# Reading the interface of a minibinder and a SnoaL-like protein

The target is a SnoaL-like domain-containing protein from Flavobacteriaceae: MKKILFIFILFITYSCTENKKSRLISQYYEGFKNSDFNQIRSTVSDTLIITEGDYIMTYSPDNYYDHFKWDSTFKPTYNLVAIESQDNTITTTVSVSSIRFKFLKNDPLICKYKFAFNSGKIIKIENLDCIDVNWKLWQKERDSLVNWVKLNHPELDGFINNISAQGAKDYVKAIELYNTKD

The starting design is a 66-residue minibinder: MPPPPARLLKLILSVVADVDLDDEDFSELVAMANFRFEQFQGNTNPTDEEMERIIRRALRRLRRRR

At the site, the binder's second helix meets a hydrophobic patch of target L109, C130, W135 and W138, bordered by K136, Q139 and R142. The following loop and third helix cover target Y55 and M57 and face the target acids E52, D54 and D129.

All structures and changes in binding here come from computation, not measurement. Each step alters the running best, initially the starting design.

## 1. Q41R

Binder Q41, in the loop, has no lasting target contact. Could Q41R give the binder a tighter hold?

No, the predicted hold is looser. The arginine reaches target I163, but binder R57 leaves target G53. The longer side chain may shift the fit elsewhere.

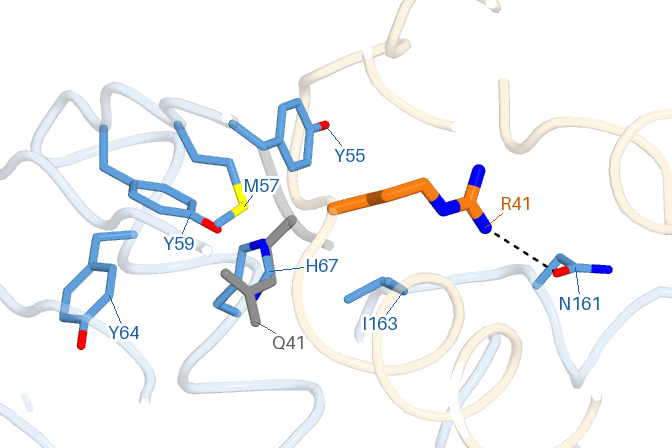
Q41R is shown near target N161 and I163, with the old side chain gray, the new one orange and target residues blue. Here and below, any dashes link polar atoms that lie close in one sampled model; the text counts only contacts that most of the models share.

## 2. N34W+E38H+I54P

In binder helix 2, N34 hydrogen-bonds to target Q139, while E38 pairs with target R142 and touches I160. Binder I54, in helix 3, rests on target E52 and Y55. Does N34W+E38H+I54P lose affinity?

Yes, much predicted affinity is lost, and the binder cannot be placed reliably. A helix-breaking proline and disrupted polar contacts are plausible causes, but cannot be separated.

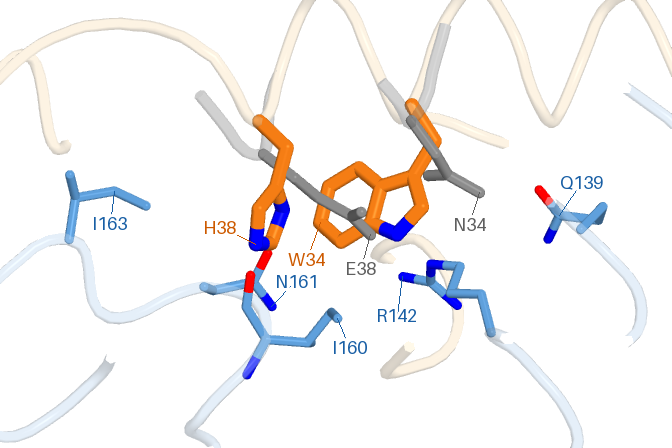
E38H and N34W are overlaid on the earlier pose near target Q139, R142 and I160.

## 3. F35P+R36K+Q41R

In binder helix 2, F35 covers the hydrophobic patch, and R36 bonds to target E52 and the L128 backbone. Binder Q41 lacks a steady partner. Would you expect F35P+R36K+Q41R to push affinity up or down?

Far down, in the prediction, with no dependable pose. Proline removes an aromatic ring and probably distorts the helix, though this step isolates no single replacement.

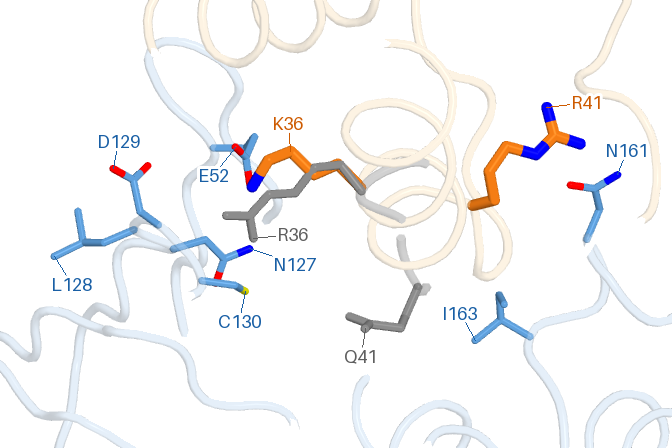
Q41R and R36K are overlaid on the earlier pose near target E52, L128 and I163.

## 4. R36Q

Binder R36 forms a salt bridge with target E52 and a hydrogen bond to the L128 backbone. Does R36Q reduce binding?

Yes, it sharply reduces predicted binding, and no convincing complex emerges. Glutamine can hydrogen-bond but is neutral, which suggests that this acidic spot needs a positive charge.

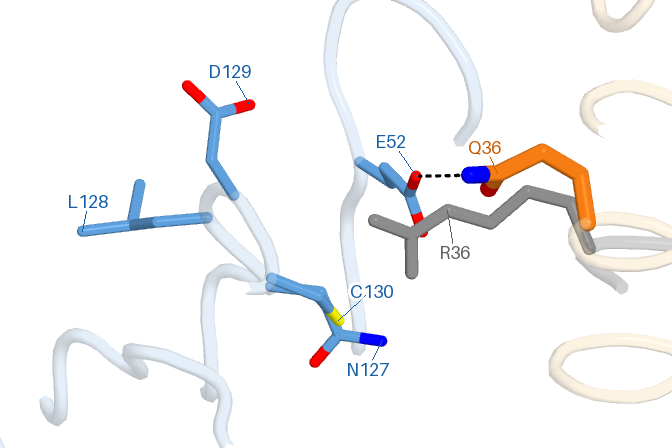
R36Q appears beside target E52, L128 and D129.

## 5. E28D+E50K+I54L

Binder E28, in helix 2, touches target W135. In helix 3, E50 and I54 lie against target Y55, with I54 also meeting target E52. Does E28D+E50K+I54L gain or lose affinity?

It loses predicted affinity heavily, and its placement becomes uncertain. The charge reversal or either change of shape could be responsible.

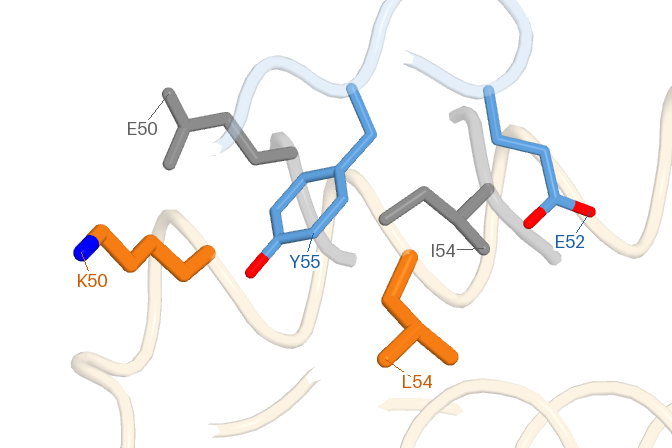
I54L and E50K are drawn with target E52 and Y55.

## 6. F40A

Binder F40, in the loop, leans on target M57. Does F40A make the binder stickier?

No, it is predicted to be less sticky. Alanine still touches M57, and its backbone bonds to target Y59. Contacts shift elsewhere, with binder T44 leaving M57 and binder Q39 losing its bond to target R100. The ring may help position the loop.

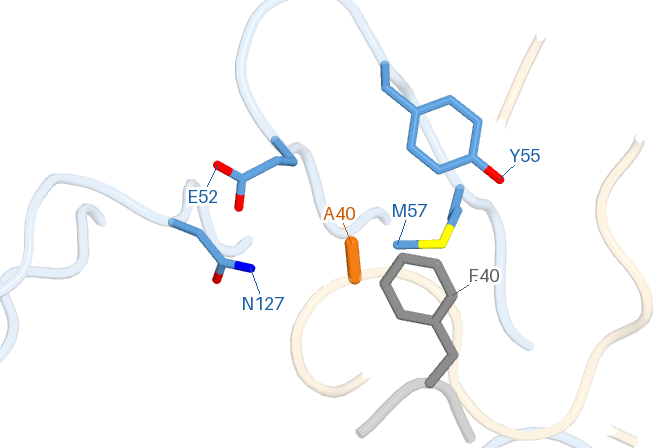
F40A is shown near target Y55 and M57, with the old binder overlaid on the new pose.

## 7. Q39E

Binder Q39 ends helix 2, touching target W70 and hydrogen-bonding to R100. Could Q39E tighten the hold?

No, the modelled hold loosens. Glutamate forms a salt bridge with target R100, but the W70 contact disappears, and binder T44 and I54 lose some packing. An added acid may fit poorly at a site already rich in acids.

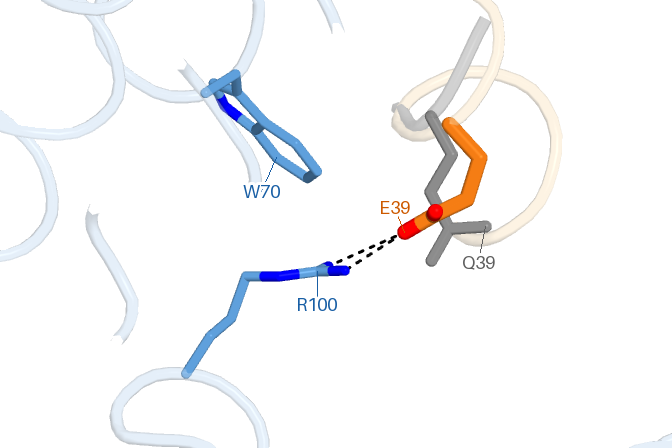
Q39E appears with target W70 and R100.

## 8. S27N

Binder S27, in helix 2, only grazes target Q139. Does the S27N variant lose affinity?

Yes, the computed loss is large, leaving no trustworthy pose. So faint a contact does not explain it, though asparagine's low helix propensity may contribute.

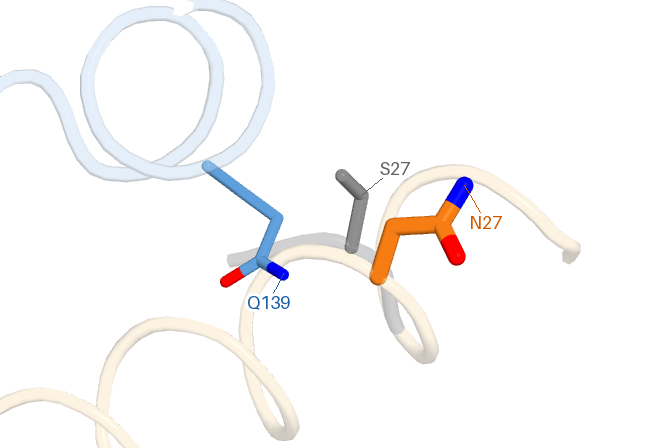
S27N is drawn beside target Q139.

## 9. R36K

Binder R36 engages both the side chain of target E52 and the backbone of L128. In your view, does R36K alone push affinity up or down?

Up, by prediction, and R36K enters the running best. Lysine keeps the packing and salt bridge with E52 but gives up the backbone bond, while binder Q39 loses its bond to target R100. Alongside step 4, this suggests that charge matters more than the backbone bond. The contacts leave lysine's advantage over arginine unexplained.

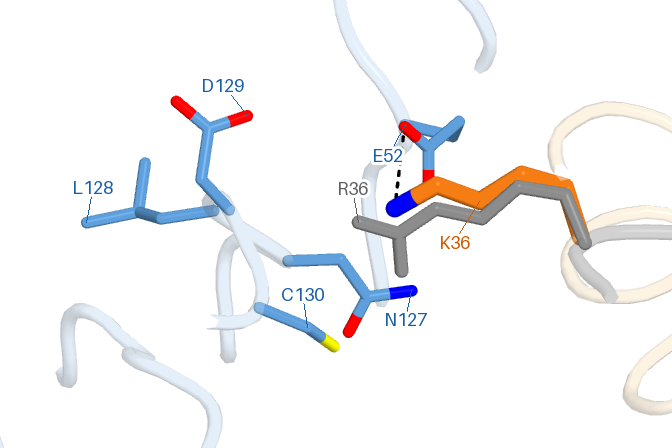
R36K is shown with target E52, L128 and D129.

## 10. M32Q+F40D+E50D

Binder M32 in helix 2, F40 in the loop and E50 in helix 3 touch target W135, M57 and Y55, respectively. Does M32Q+F40D+E50D reduce binding?

Yes, predicted binding falls steeply, and the pose is unresolved. Making two hydrophobic side chains polar is a likely cause, although each replacement's share is unknown.

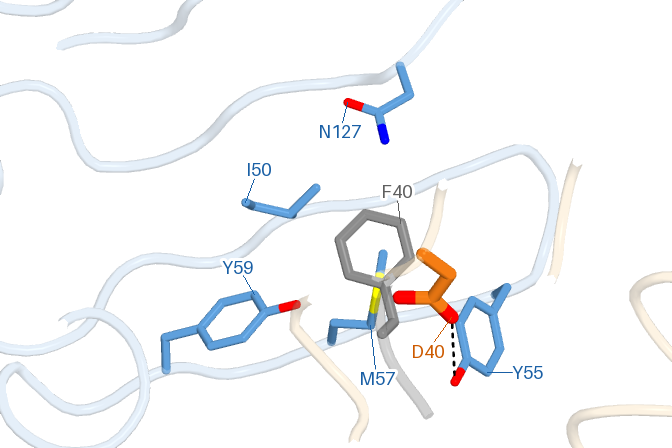
F40D appears near target Y55, M57 and Y59.

## 11. F40A

With K36 now in the binder, its F40 still rests against target M57. Tell me whether F40A gains or loses affinity here.

It loses a great deal of predicted affinity. Alanine again keeps M57 and gains the backbone bond to target Y59. Despite new contacts elsewhere, binder N34 and R53 lose their bonds to target Q139 and D54, so removing the ring seems to unsettle both helices.

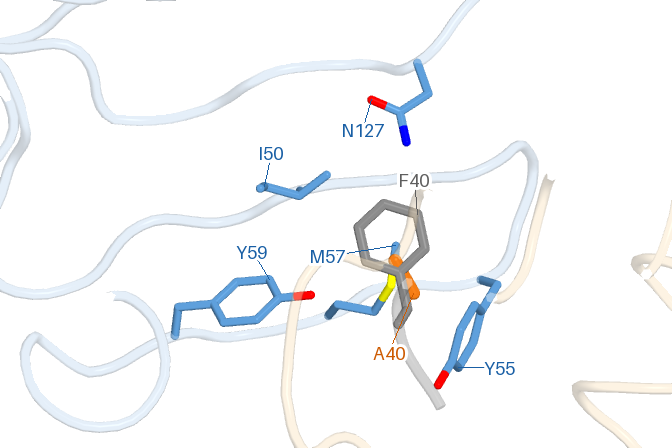
F40A is drawn among target Y55, M57 and Y59.

## 12. P2E+K36R+R57K

Binder P2, near the N-terminus, now touches target D143 and N147. Binder K36 and R57, from helices 2 and 3, both pair with target E52. Does P2E+K36R+R57K make the binder stickier?

No, it is computed to be far less sticky. Both basic residues keep their bridges, but binder E2 finds no stable partner and binder R53 loses target D54. Undoing step 9 probably contributes, while the other two replacements are not tested alone.

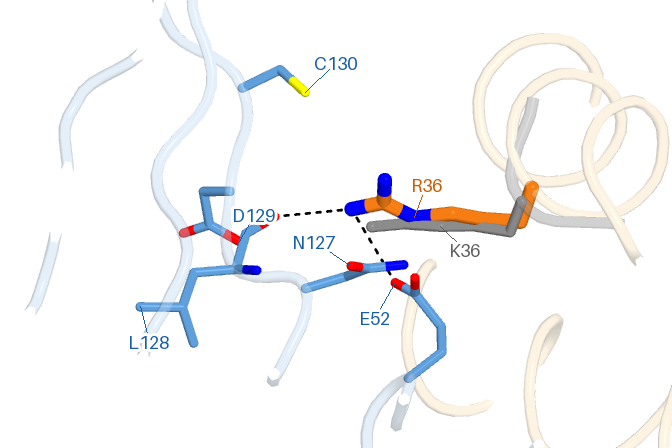
K36R is shown beside target E52 and L128.

## 13. P46S

Binder P46, in the loop, sits against the ring of target Y55. Could P46S give a tighter hold?

No, a looser hold is expected. Serine hydrogen-bonds to Y55 and salt bridges appear elsewhere, but binder N34, E38 and T44 each lose a contact. Proline's rigidity and nonpolar ring probably suit this spot better.

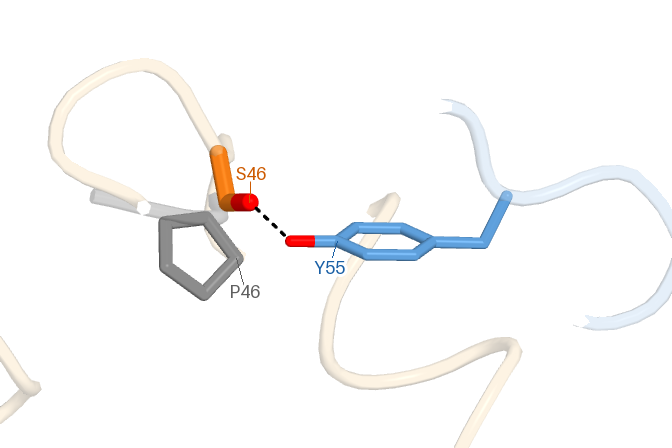
P46S appears next to target Y55.

## 14. A31G

Binder A31, in helix 2, nestles against target W135 and Q139, its backbone bonding to Q139. Does the A31G variant lose affinity?

No, it gains predicted affinity, and A31G is carried forward. Glycine only brushes the target, but binder E24 and E28 now reach target K136, and the binder's P3 backbone bonds to target N161. Glycine usually destabilizes helices, yet here losing the methyl may let the helix settle more favorably.

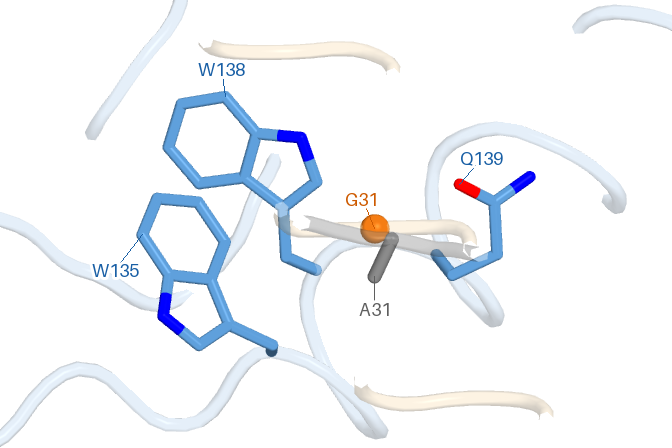
A31G is drawn with target W135, W138 and Q139.

## 15. S27M+E28A+E50Q

Binder S27 skims target W135, K136 and Q139. Binder E28 contacts the first two, and binder E50 contacts target Y55. Which way would you expect S27M+E28A+E50Q to push affinity?

Up, in the prediction, and all three join the running best. Methionine lies along K136 and Q139, the other two positions keep their partners, and binder R53 adds packing against target D54. Extra nonpolar contact, better helix formers and less negative charge could all help, so none earns sole credit.

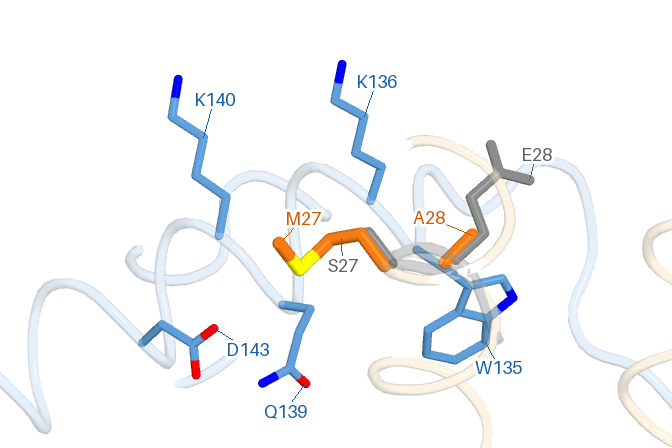
S27M and E28A are shown near target W135, K136 and Q139.

## 16. Q39R

Binder Q39 now has only glancing contact with target E52, H67, Y113 and N127. Does Q39R reduce binding?

No, predicted binding holds about level, and the running best keeps Q39. Arginine bridges to E52 and touches N127. Binder K36 and R57 already pair with that acid, so another cation may add little.

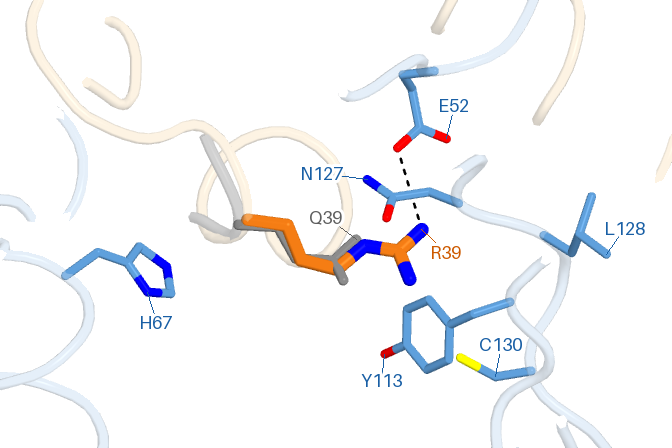
Q39R appears among target E52, H67, Y113 and N127.

## 17. R53L

Binder R53, in helix 3, lies against target D54 and forms a salt bridge with it. Tell me whether R53L gains or loses affinity.

It loses computed affinity. Leucine touches target D54 and Y55 but cannot form the bridge, and binder T44 loses contacts with target Y55 and Y59. Nonpolar contact seems a poor substitute for this charge pair.

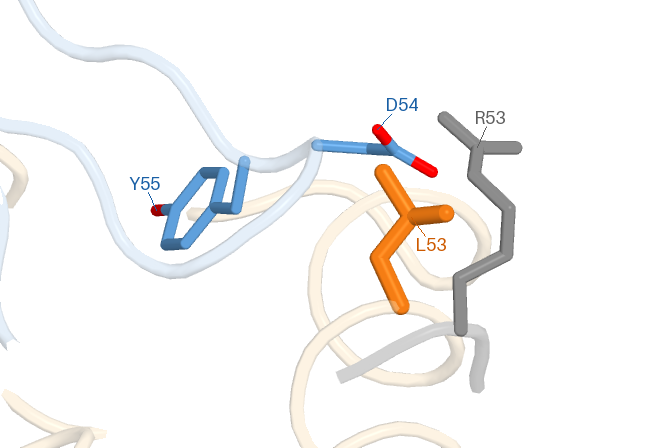
R53L is drawn beside target D54 and Y55.

## 18. F40A

Binder F40 now spans target E52, Y55 and M57. Does F40A make this version stickier?

No, it is modelled as less sticky. Of those partners, alanine keeps only M57. Its backbone bonds to target Y59, while binder T44 loses its own bond there. Once more, the ring appears to support the loop's fit.

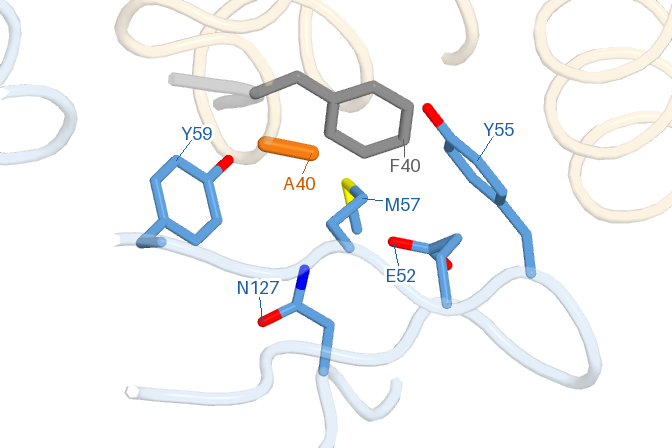
F40A is shown with target E52, Y55, M57 and Y59.

## What this target wants

The overall best design comes from step 15 and carries S27M+E28A+A31G+R36K+E50Q: MPPPPARLLKLILSVVADVDLDDEDFMALVGMANFKFEQFQGNTNPTDEQMERIIRRALRRLRRRR

It is predicted to bind far better than the start, with a confidently modelled interface.

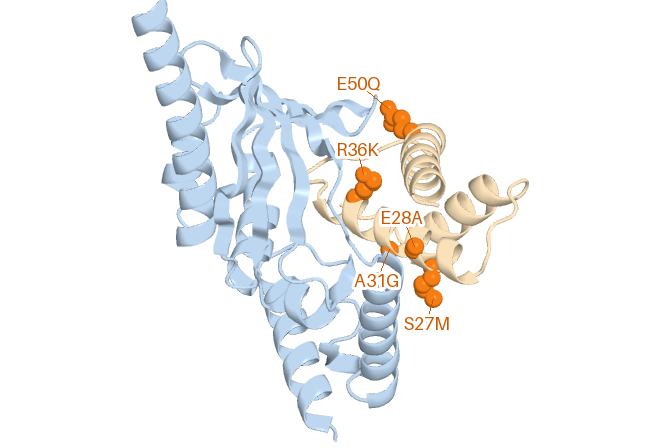
The final complex shows the target in pale blue and the binder in pale orange, with side chains that differ from the start as orange spheres.

Along binder helix 2, the predictions favor a nonpolar face, with F35 in the hydrophobic patch and M32 against target W135, though neither is replaced alone. They favor glycine over alanine at 31, and M27, A28 and Q50 as a group. Binder N34 and E38 supply polar partners for target Q139, R142 and R100.

Opposite the target's acids, they favor positive charge: lysine at binder position 36 for E52 and arginine at 53 for D54. Binder R57 and R61 complete the network with target E52 and D129. In the loop, they favor an aromatic F40 and a rigid P46 over target M57 and Y55.

They argue against neutralizing binder positions 36 or 53, shrinking F40, or introducing N27, E39, R41 or S46. Helical prolines also look risky, though they appear only in combinations. A new hydrogen bond or salt bridge often comes with lost contacts elsewhere, so each replacement is best judged across the whole interface.